Biochemist: This site on a RelE/ParE family toxin from Marivirga, part of a type II toxin-antitoxin system, mixes greasy helical side chains with carboxylates. How does an antibody Fv cover the former without stranding the latter?

The target is: MEVVITEPAEKSLKNIYCRFEADIAIKFTNKILDRADTLQTFSNRGRLVDELQSLQQEHRYIIERNYKIIAKQKNAKVYVTDVFDMNNDPGKIKINHQS

The starting Fv is: VH: QVQLVQSGAEVKKPGSSVKVSCKASGGTLKYVPISWVRQAPGQGLEWMGWIRLFFGLINYAQKFQGRVIITADESSNTAYMELNSLKSEDTAVYYCAKVLTPYIGGNPRYDILGFDIWGQGTMVTVSS VL: DIVLTQTPLSLPVSLGDQASISCRSSQSLLDDDGDNWLHWYLQKPGQSPKLLIYKASNRDSGVPDRFSGSGSGTDFTLKISRVEAEDLGVYFCSQSLSASSITFGAGTKLELK

Predicted starting complex, target first:
Amino acid sequence: MEVVITEPAEKSLKNIYCRFEADIAIKFTNKILDRADTLQTFSNRGRLVDELQSLQQEHRYIIERNYKIIAKQKNAKVYVTDVFDMNNDPGKIKINHQS
Amino acid sequence: QVQLVQSGAEVKKPGSSVKVSCKASGGTLKYVPISWVRQAPGQGLEWMGWIRLFFGLINYAQKFQGRVIITADESSNTAYMELNSLKSEDTAVYYCAKVLTPYIGGNPRYDILGFDIWGQGTMVTVSS
Amino acid sequence: DIVLTQTPLSLPVSLGDQASISCRSSQSLLDDDGDNWLHWYLQKPGQSPKLLIYKASNRDSGVPDRFSGSGSGTDFTLKISRVEAEDLGVYFCSQSLSASSITFGAGTKLELK
């Protein structure tokens, strides 16, 4: 199943990249993407995201280091909708998914 | 397929500056790091720095820190390298090069896997 | 800076010969994930460099299978199983273990006897 990084998730990756020294940022960003790519095979992996249950889209998350990789399935694809720093206020997860 | 076309040869006096352009076609520079590498006549390759336009990030080789300015313009799909306070030892061919960008699941990786696409080179001659 | 030492600096060959070029690094290029961050380029006279091998052993797209890379840590080898006229030129190794410090070997000139 194809894994698609959405524009909000790209913005999160850019923010991660800008917070760290270049070598560290590259390694973190690639490890996050490698972890997300496991969803190609295990597309239902992870726990439901409590903050997004009201959307009824079954967003799930998996963890890489201190980041939640938030994704949902749609049309035979896995969409990564956010890469969330667990040190931030969890309420921001819901804000990041509002249109 | 990406192609990189550089600006033409330049002759400069010591103490002046040069700005070399590198225009991409067949793809966007937004997601792909562009590196600058020079080669003095009869000598090897020397990395100068790179830009990752998507992140707005630039790294300079320590040797060139303070003398080189690397920029890019997304709207024109063009990268630039400016070298200041030129000396005769700056006489070289200057290359721009695209970092090899593997795609997994349709998404790029940001590893530095070498430089797979090179511009044609720009000869910069510094002489009195 | 990581220093890359290539041997030999000049390698005279006849067409059809096997050729072997060595690159030695002052520090290990093996990362925690088991990848070796060493790459090989060919520069033909009057041309830009061309990537041949990335991460020690992976051929770039369109590179003939007579080119192979091997090695790990500090010692790396590029082999050409049967040298053709189009293979003549200068071969460089390069390392990218750190995104802020990319270095090249001095080159090995592959030339006809």

Structural biologist: Its heavy CDR-H2 lies along target Glu10, Lys14 and Tyr17, while CDR-H3 covers the stretch from Thr29 to Asp37, and the light chain reaches Asp23. Numbering is sequential along each chain. All these complexes are models, so every binding outcome is a prediction, not a measurement.

Biochemist: If I introduce heavy Y110F, does binding go down?

Structural biologist: No, it is predicted to go up. The CDR-H3 ring keeps its contacts with target Thr29 and Leu33 and its backbone hydrogen bond to Asn30, and adds Ile26. Shedding the hydroxyl probably suits this largely nonpolar patch. Heavy Lys30 also gains a salt bridge to target Glu10. This variant becomes the parent.

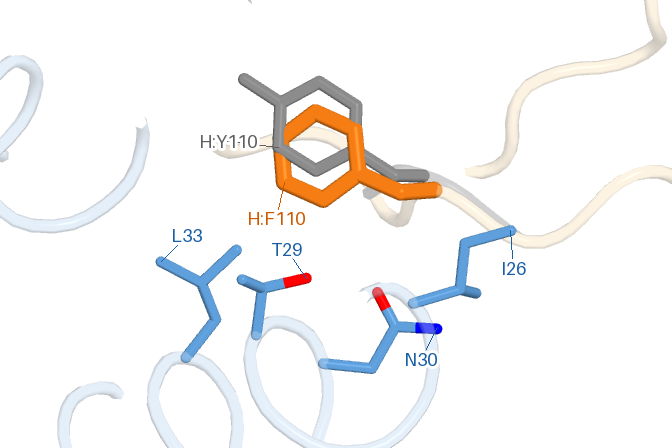
Heavy Y110F, with the old side chain gray, the new one orange, and target Ile26, Thr29, Asn30 and Leu33 blue. The close-ups each come from a single predicted structure, whose polar contacts are dashed; a bond that most other predictions lack is treated as absent in the text.

Biochemist: Before I order heavy N107Q together with heavy F110Y, does the pair hurt binding?

Structural biologist: Yes, predicted binding suffers. In the parent, heavy Asn107 hydrogen-bonds to the backbone of target Val3, and heavy Phe110 covers the nonpolar patch. The variant cannot be placed reliably, so its contacts are unknown, and I can't divide the blame between the longer amide and the restored hydroxyl.

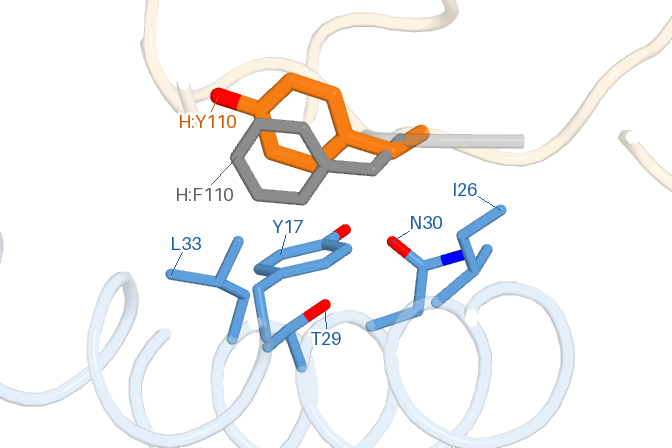
Heavy F110Y beside target Tyr17, Ile26, Thr29, Asn30 and Leu33.

Biochemist: Would heavy F55L hurt how the Fv sticks?

Structural biologist: No, the model says it should help. In CDR-H2, phenylalanine rests against target Leu13, Lys14 and Tyr17; leucine meets Glu10 and Leu13. Heavy Phe54 now reaches target Ile5 and heavy Ile104 meets Asp37, though heavy Tyr31 loses its hydrogen bond to Glu10. Perhaps the smaller hydrophobe lets the loop settle better. We keep it.

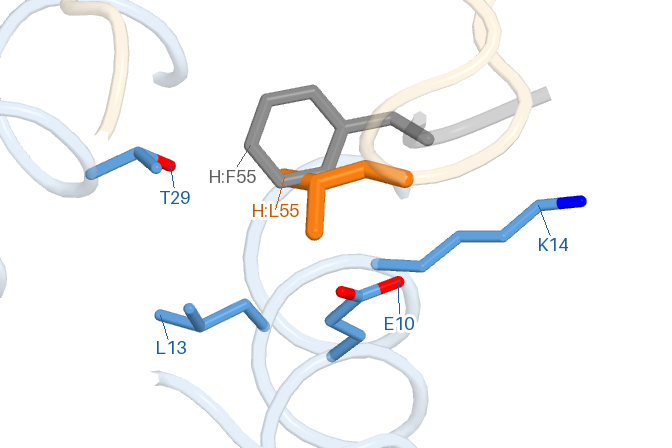
Heavy F55L, with the old binder laid onto the new pose, near target Glu10, Leu13, Lys14 and Thr29.

Biochemist: Does heavy I104V improve or worsen binding?

Structural biologist: Neither; the prediction looks neutral. Isoleucine in CDR-H3 leans on target Asp37, whereas the shorter valine only grazes it, and heavy Phe54 loses target Ile5. Those contacts seem to count for little. The parent stays.

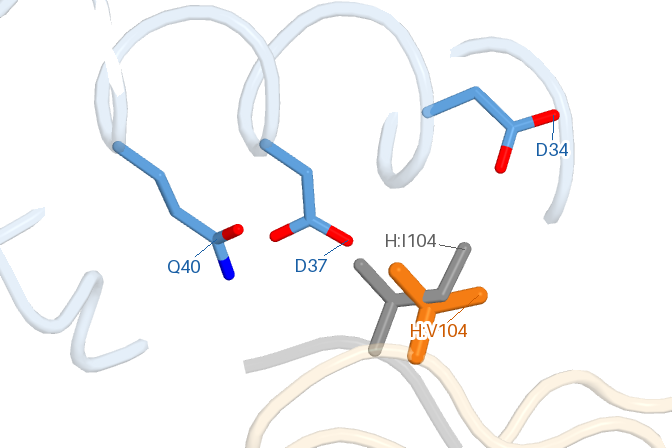
Heavy I104V near target Asp34, Asp37 and Gln40.

Biochemist: Should I prioritize heavy T101P?

Structural biologist: No, predicted binding falls. Neither residue at this CDR-H3 position makes lasting contact with the target. Heavy Leu55 gains target Lys14 and heavy Asn107 bonds to Asp37, while heavy Phe54 loses Ile5. That hardly explains the drop; proline may constrain the loop unfavorably.

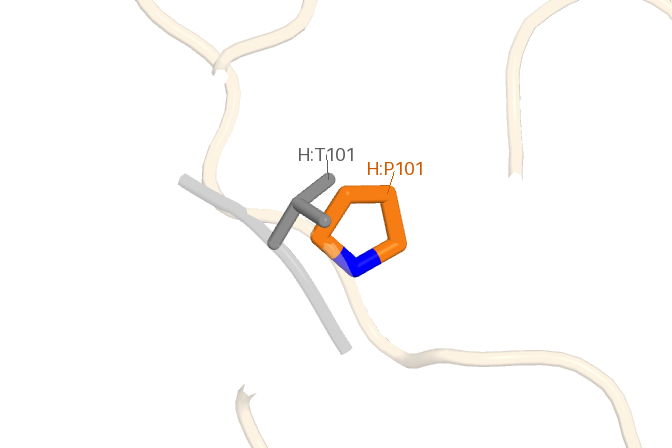
Heavy T101P, with no target residue close enough to draw.

Biochemist: If I make heavy L113N, does binding drop?

Structural biologist: No, it holds steady in the model. This CDR-H3 position stays off the target either way. Light Asp33 gains a salt bridge to target Lys27, while heavy Ile104 loses Asp37 and light Ser98 loses its bond to Asp23, possibly an even trade. We keep leucine.

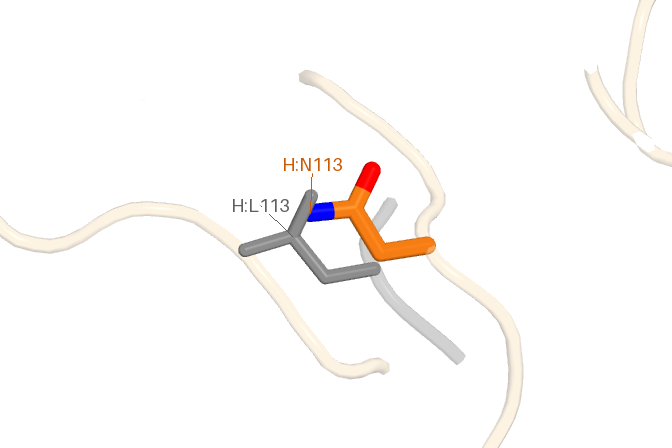
Heavy L113N, with no target residue within drawing range.

Biochemist: Before heavy F110W goes on the order sheet, does it hurt?

Structural biologist: Yes, computed binding suffers. Phenylalanine lies against target Ile26, Thr29 and Asn30; tryptophan lies against Tyr17, Ile26 and Thr29, keeping the backbone bond to Asn30. Heavy Tyr31 regains target Glu10 and heavy Leu55 gains Lys14, but heavy Phe54 loses Ile5. I suspect the indole is too bulky or polar here.

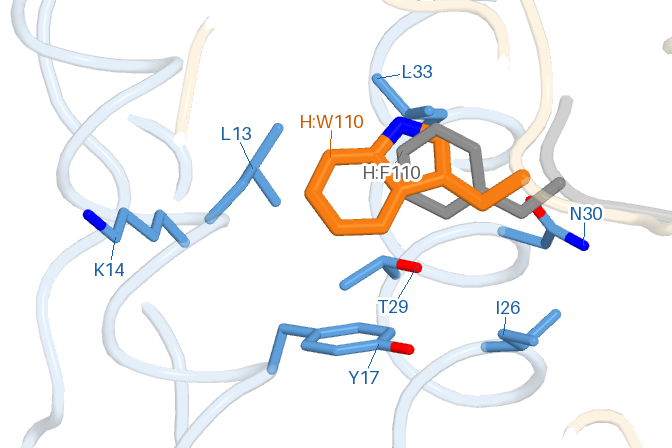
Heavy F110W among target Leu13, Lys14, Tyr17, Ile26, Thr29, Asn30 and Leu33.

Biochemist: Would heavy I104L weaken the grip?

Structural biologist: Yes, it's predicted to. Leucine gives up isoleucine's contact with target Asp37, and target Ile5 passes from heavy Phe54 to heavy Asn107. Since valine is tolerated with scarcely any contact, branching at the beta carbon may matter more, perhaps by shaping the loop.

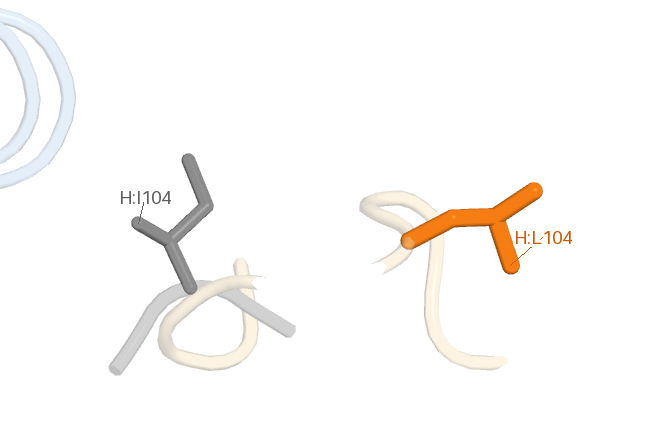
Heavy I104L, with the old binder laid onto the new pose and no target residue near enough to draw.

Biochemist: Do heavy K30R and heavy P33F together improve or worsen binding?

Structural biologist: They worsen it in the model. Both sit in CDR-H1. Arginine preserves lysine's salt bridge to target Glu10, and neither proline nor phenylalanine engages the target. Heavy Asn107 gains target Ile5. The contacts don't account for the loss, and this variant can't separate the replacements.

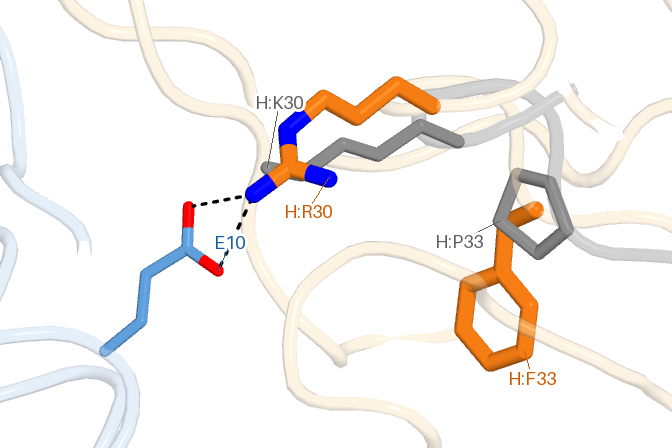
Heavy K30R and P33F, shown with target Glu10.

Biochemist: Should I prioritize light A99I?

Structural biologist: Yes, predicted binding rises. Alanine in CDR-L3 offers only a backbone hydrogen bond to target Asp23. Isoleucine keeps it and extends onto Ala22 and Ile26, plausibly burying nonpolar surface that a methyl group cannot reach. This is the new parent.

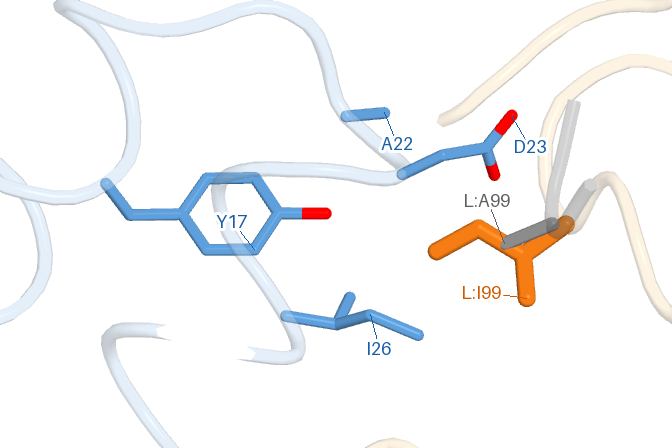
Light A99I near target Tyr17, Ala22, Asp23 and Ile26.

Biochemist: If I introduce heavy P33F alone, does binding go down?

Structural biologist: Yes, it is predicted to drop. Again neither residue holds the target, so contacts offer no explanation. Proline may support the shape of CDR-H1, or the ring may crowd its neighbors. This replacement could explain the earlier pair's loss, leaving arginine's effect unresolved.

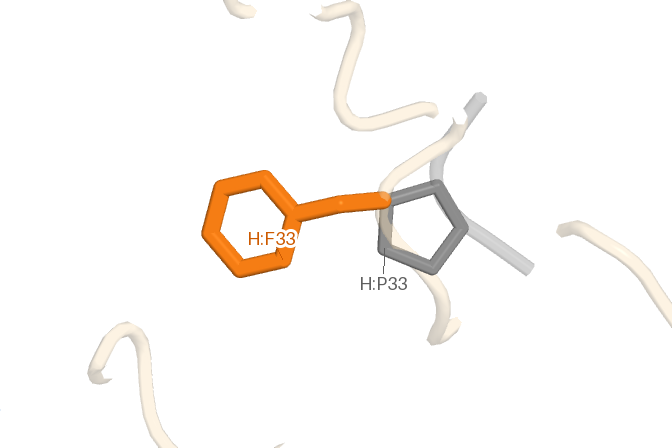
Heavy P33F, with no target residue close enough to show.

Biochemist: Before I order heavy R109Q, does it hurt binding?

Structural biologist: Yes, predicted binding suffers badly. This CDR-H3 arginine lies along target Asn30 and Leu33 and forms salt bridges with Asp34 and Asp37. With glutamine, the model finds no trustworthy arrangement of the complex. A shorter, neutral amide cannot balance those carboxylates, so I infer that arginine anchors the interface.

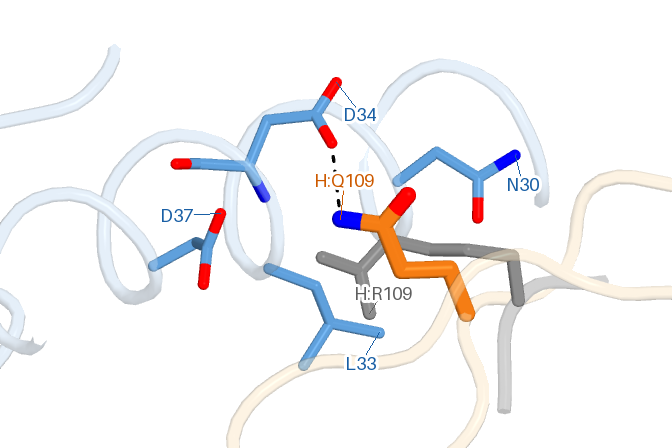
Heavy R109Q beside target Asn30, Leu33, Asp34 and Asp37.

Biochemist: Would light S100G hurt how it sticks?

Structural biologist: Yes, it's expected to hurt. The CDR-L3 serine just brushes target Glu21, Ala22 and Asp23. Glycine loses even that, and light Ser98 loses its hydrogen bond to Asp23. Extra backbone flexibility may loosen the loop.

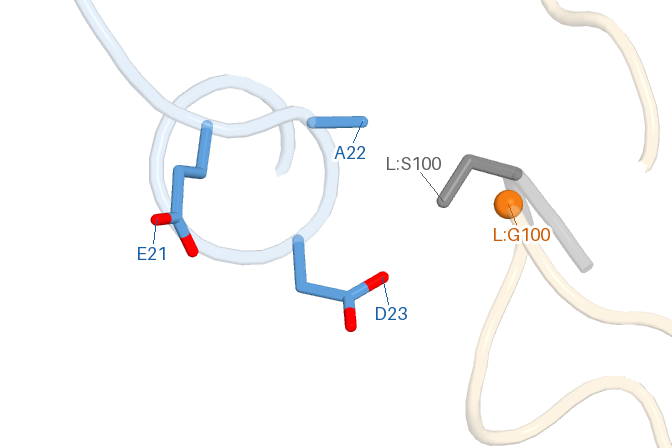
Light S100G near target Glu21, Ala22 and Asp23.

Biochemist: Does heavy F54I improve or worsen things?

Structural biologist: It worsens predicted binding. The CDR-H2 ring rests on target Glu10, while isoleucine finds no stable contact. The salt bridge from heavy Lys30 to Glu10 also goes, as does the backbone bond from heavy Gly56 to target Lys14. The ring may seat its neighbors against this helix.

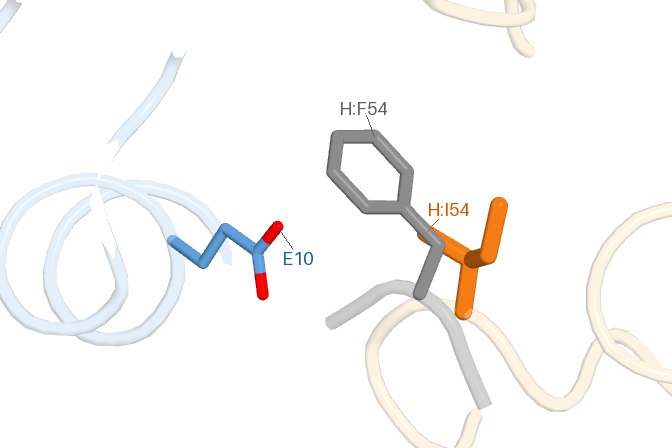
Heavy F54I beside target Glu10.

Biochemist: Should I prioritize heavy F110L combined with light L97Y?

Structural biologist: Yes, computed binding rises, and both are kept. Heavy Leu110 retains target Ile26, Thr29 and the backbone bond to Asn30, trading side-chain contacts with Asn30 and Leu33 for Tyr17. Heavy Phe54 takes up Leu33, heavy Asn107 bonds to Asp37, and heavy Arg109 adds close contact with Asp34. Light position 97, in CDR-L3, only skims target Asp23 with either residue. A compact hydrophobe may let the heavy loops fit better, but neither replacement is tested alone.

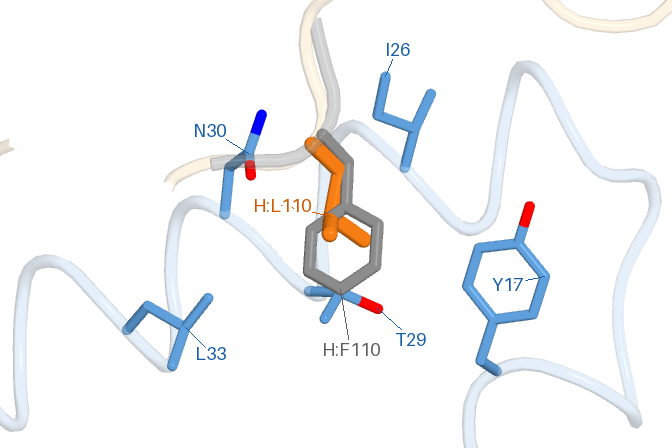
Heavy F110L among target Tyr17, Ile26, Thr29, Asn30 and Leu33.

Biochemist: Which design comes out best?

Structural biologist: That last variant, carrying heavy F55L and Y110L and light L97Y and A99I relative to the start. Its predicted binding is far better than the starting Fv's, though confidence in the interface is moderate.

Its sequence is: VH: QVQLVQSGAEVKKPGSSVKVSCKASGGTLKYVPISWVRQAPGQGLEWMGWIRLFLGLINYAQKFQGRVIITADESSNTAYMELNSLKSEDTAVYYCAKVLTPYIGGNPRLDILGFDIWGQGTMVTVSS VL: DIVLTQTPLSLPVSLGDQASISCRSSQSLLDDDGDNWLHWYLQKPGQSPKLLIYKASNRDSGVPDRFSGSGSGTDFTLKISRVEAEDLGVYFCSQSYSISSITFGAGTKLELK

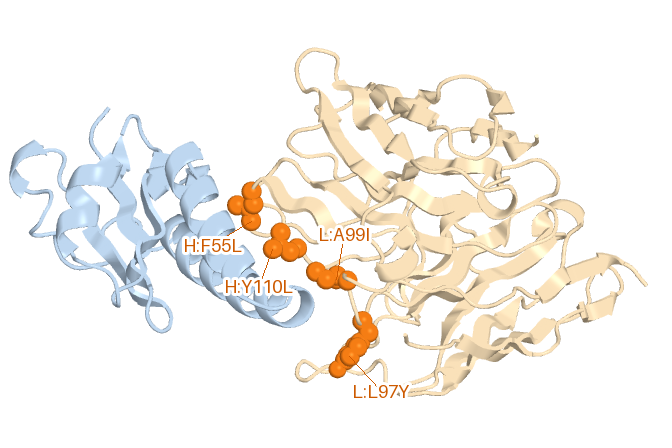
The final complex, with the target pale blue, the binder pale orange, and side chains that differ from the start as orange spheres.

Biochemist: So what does this target want?

Structural biologist: The predictions favor arginine at heavy 109, facing target Asp34 and Asp37, and a modest nonpolar side chain at heavy 110, over Ile26 and Thr29. They favor an aromatic ring at heavy 54 and leucine at heavy 55 along the helix bearing Glu10, and isoleucine at light 99 against Ala22 and Ile26. The modelled polar contacts run from heavy Lys30, Asn107 and Asp111 to target Glu10, Val3 and Asn30 respectively, and from light Ser98 to Asp23.

They argue against neutralizing heavy 109, enlarging heavy 110 to tryptophan, or removing the ring at heavy 54. Residues with little target contact also need care: keep heavy Pro33, heavy Thr101, light Ser100 and a beta-branched side chain at heavy 104.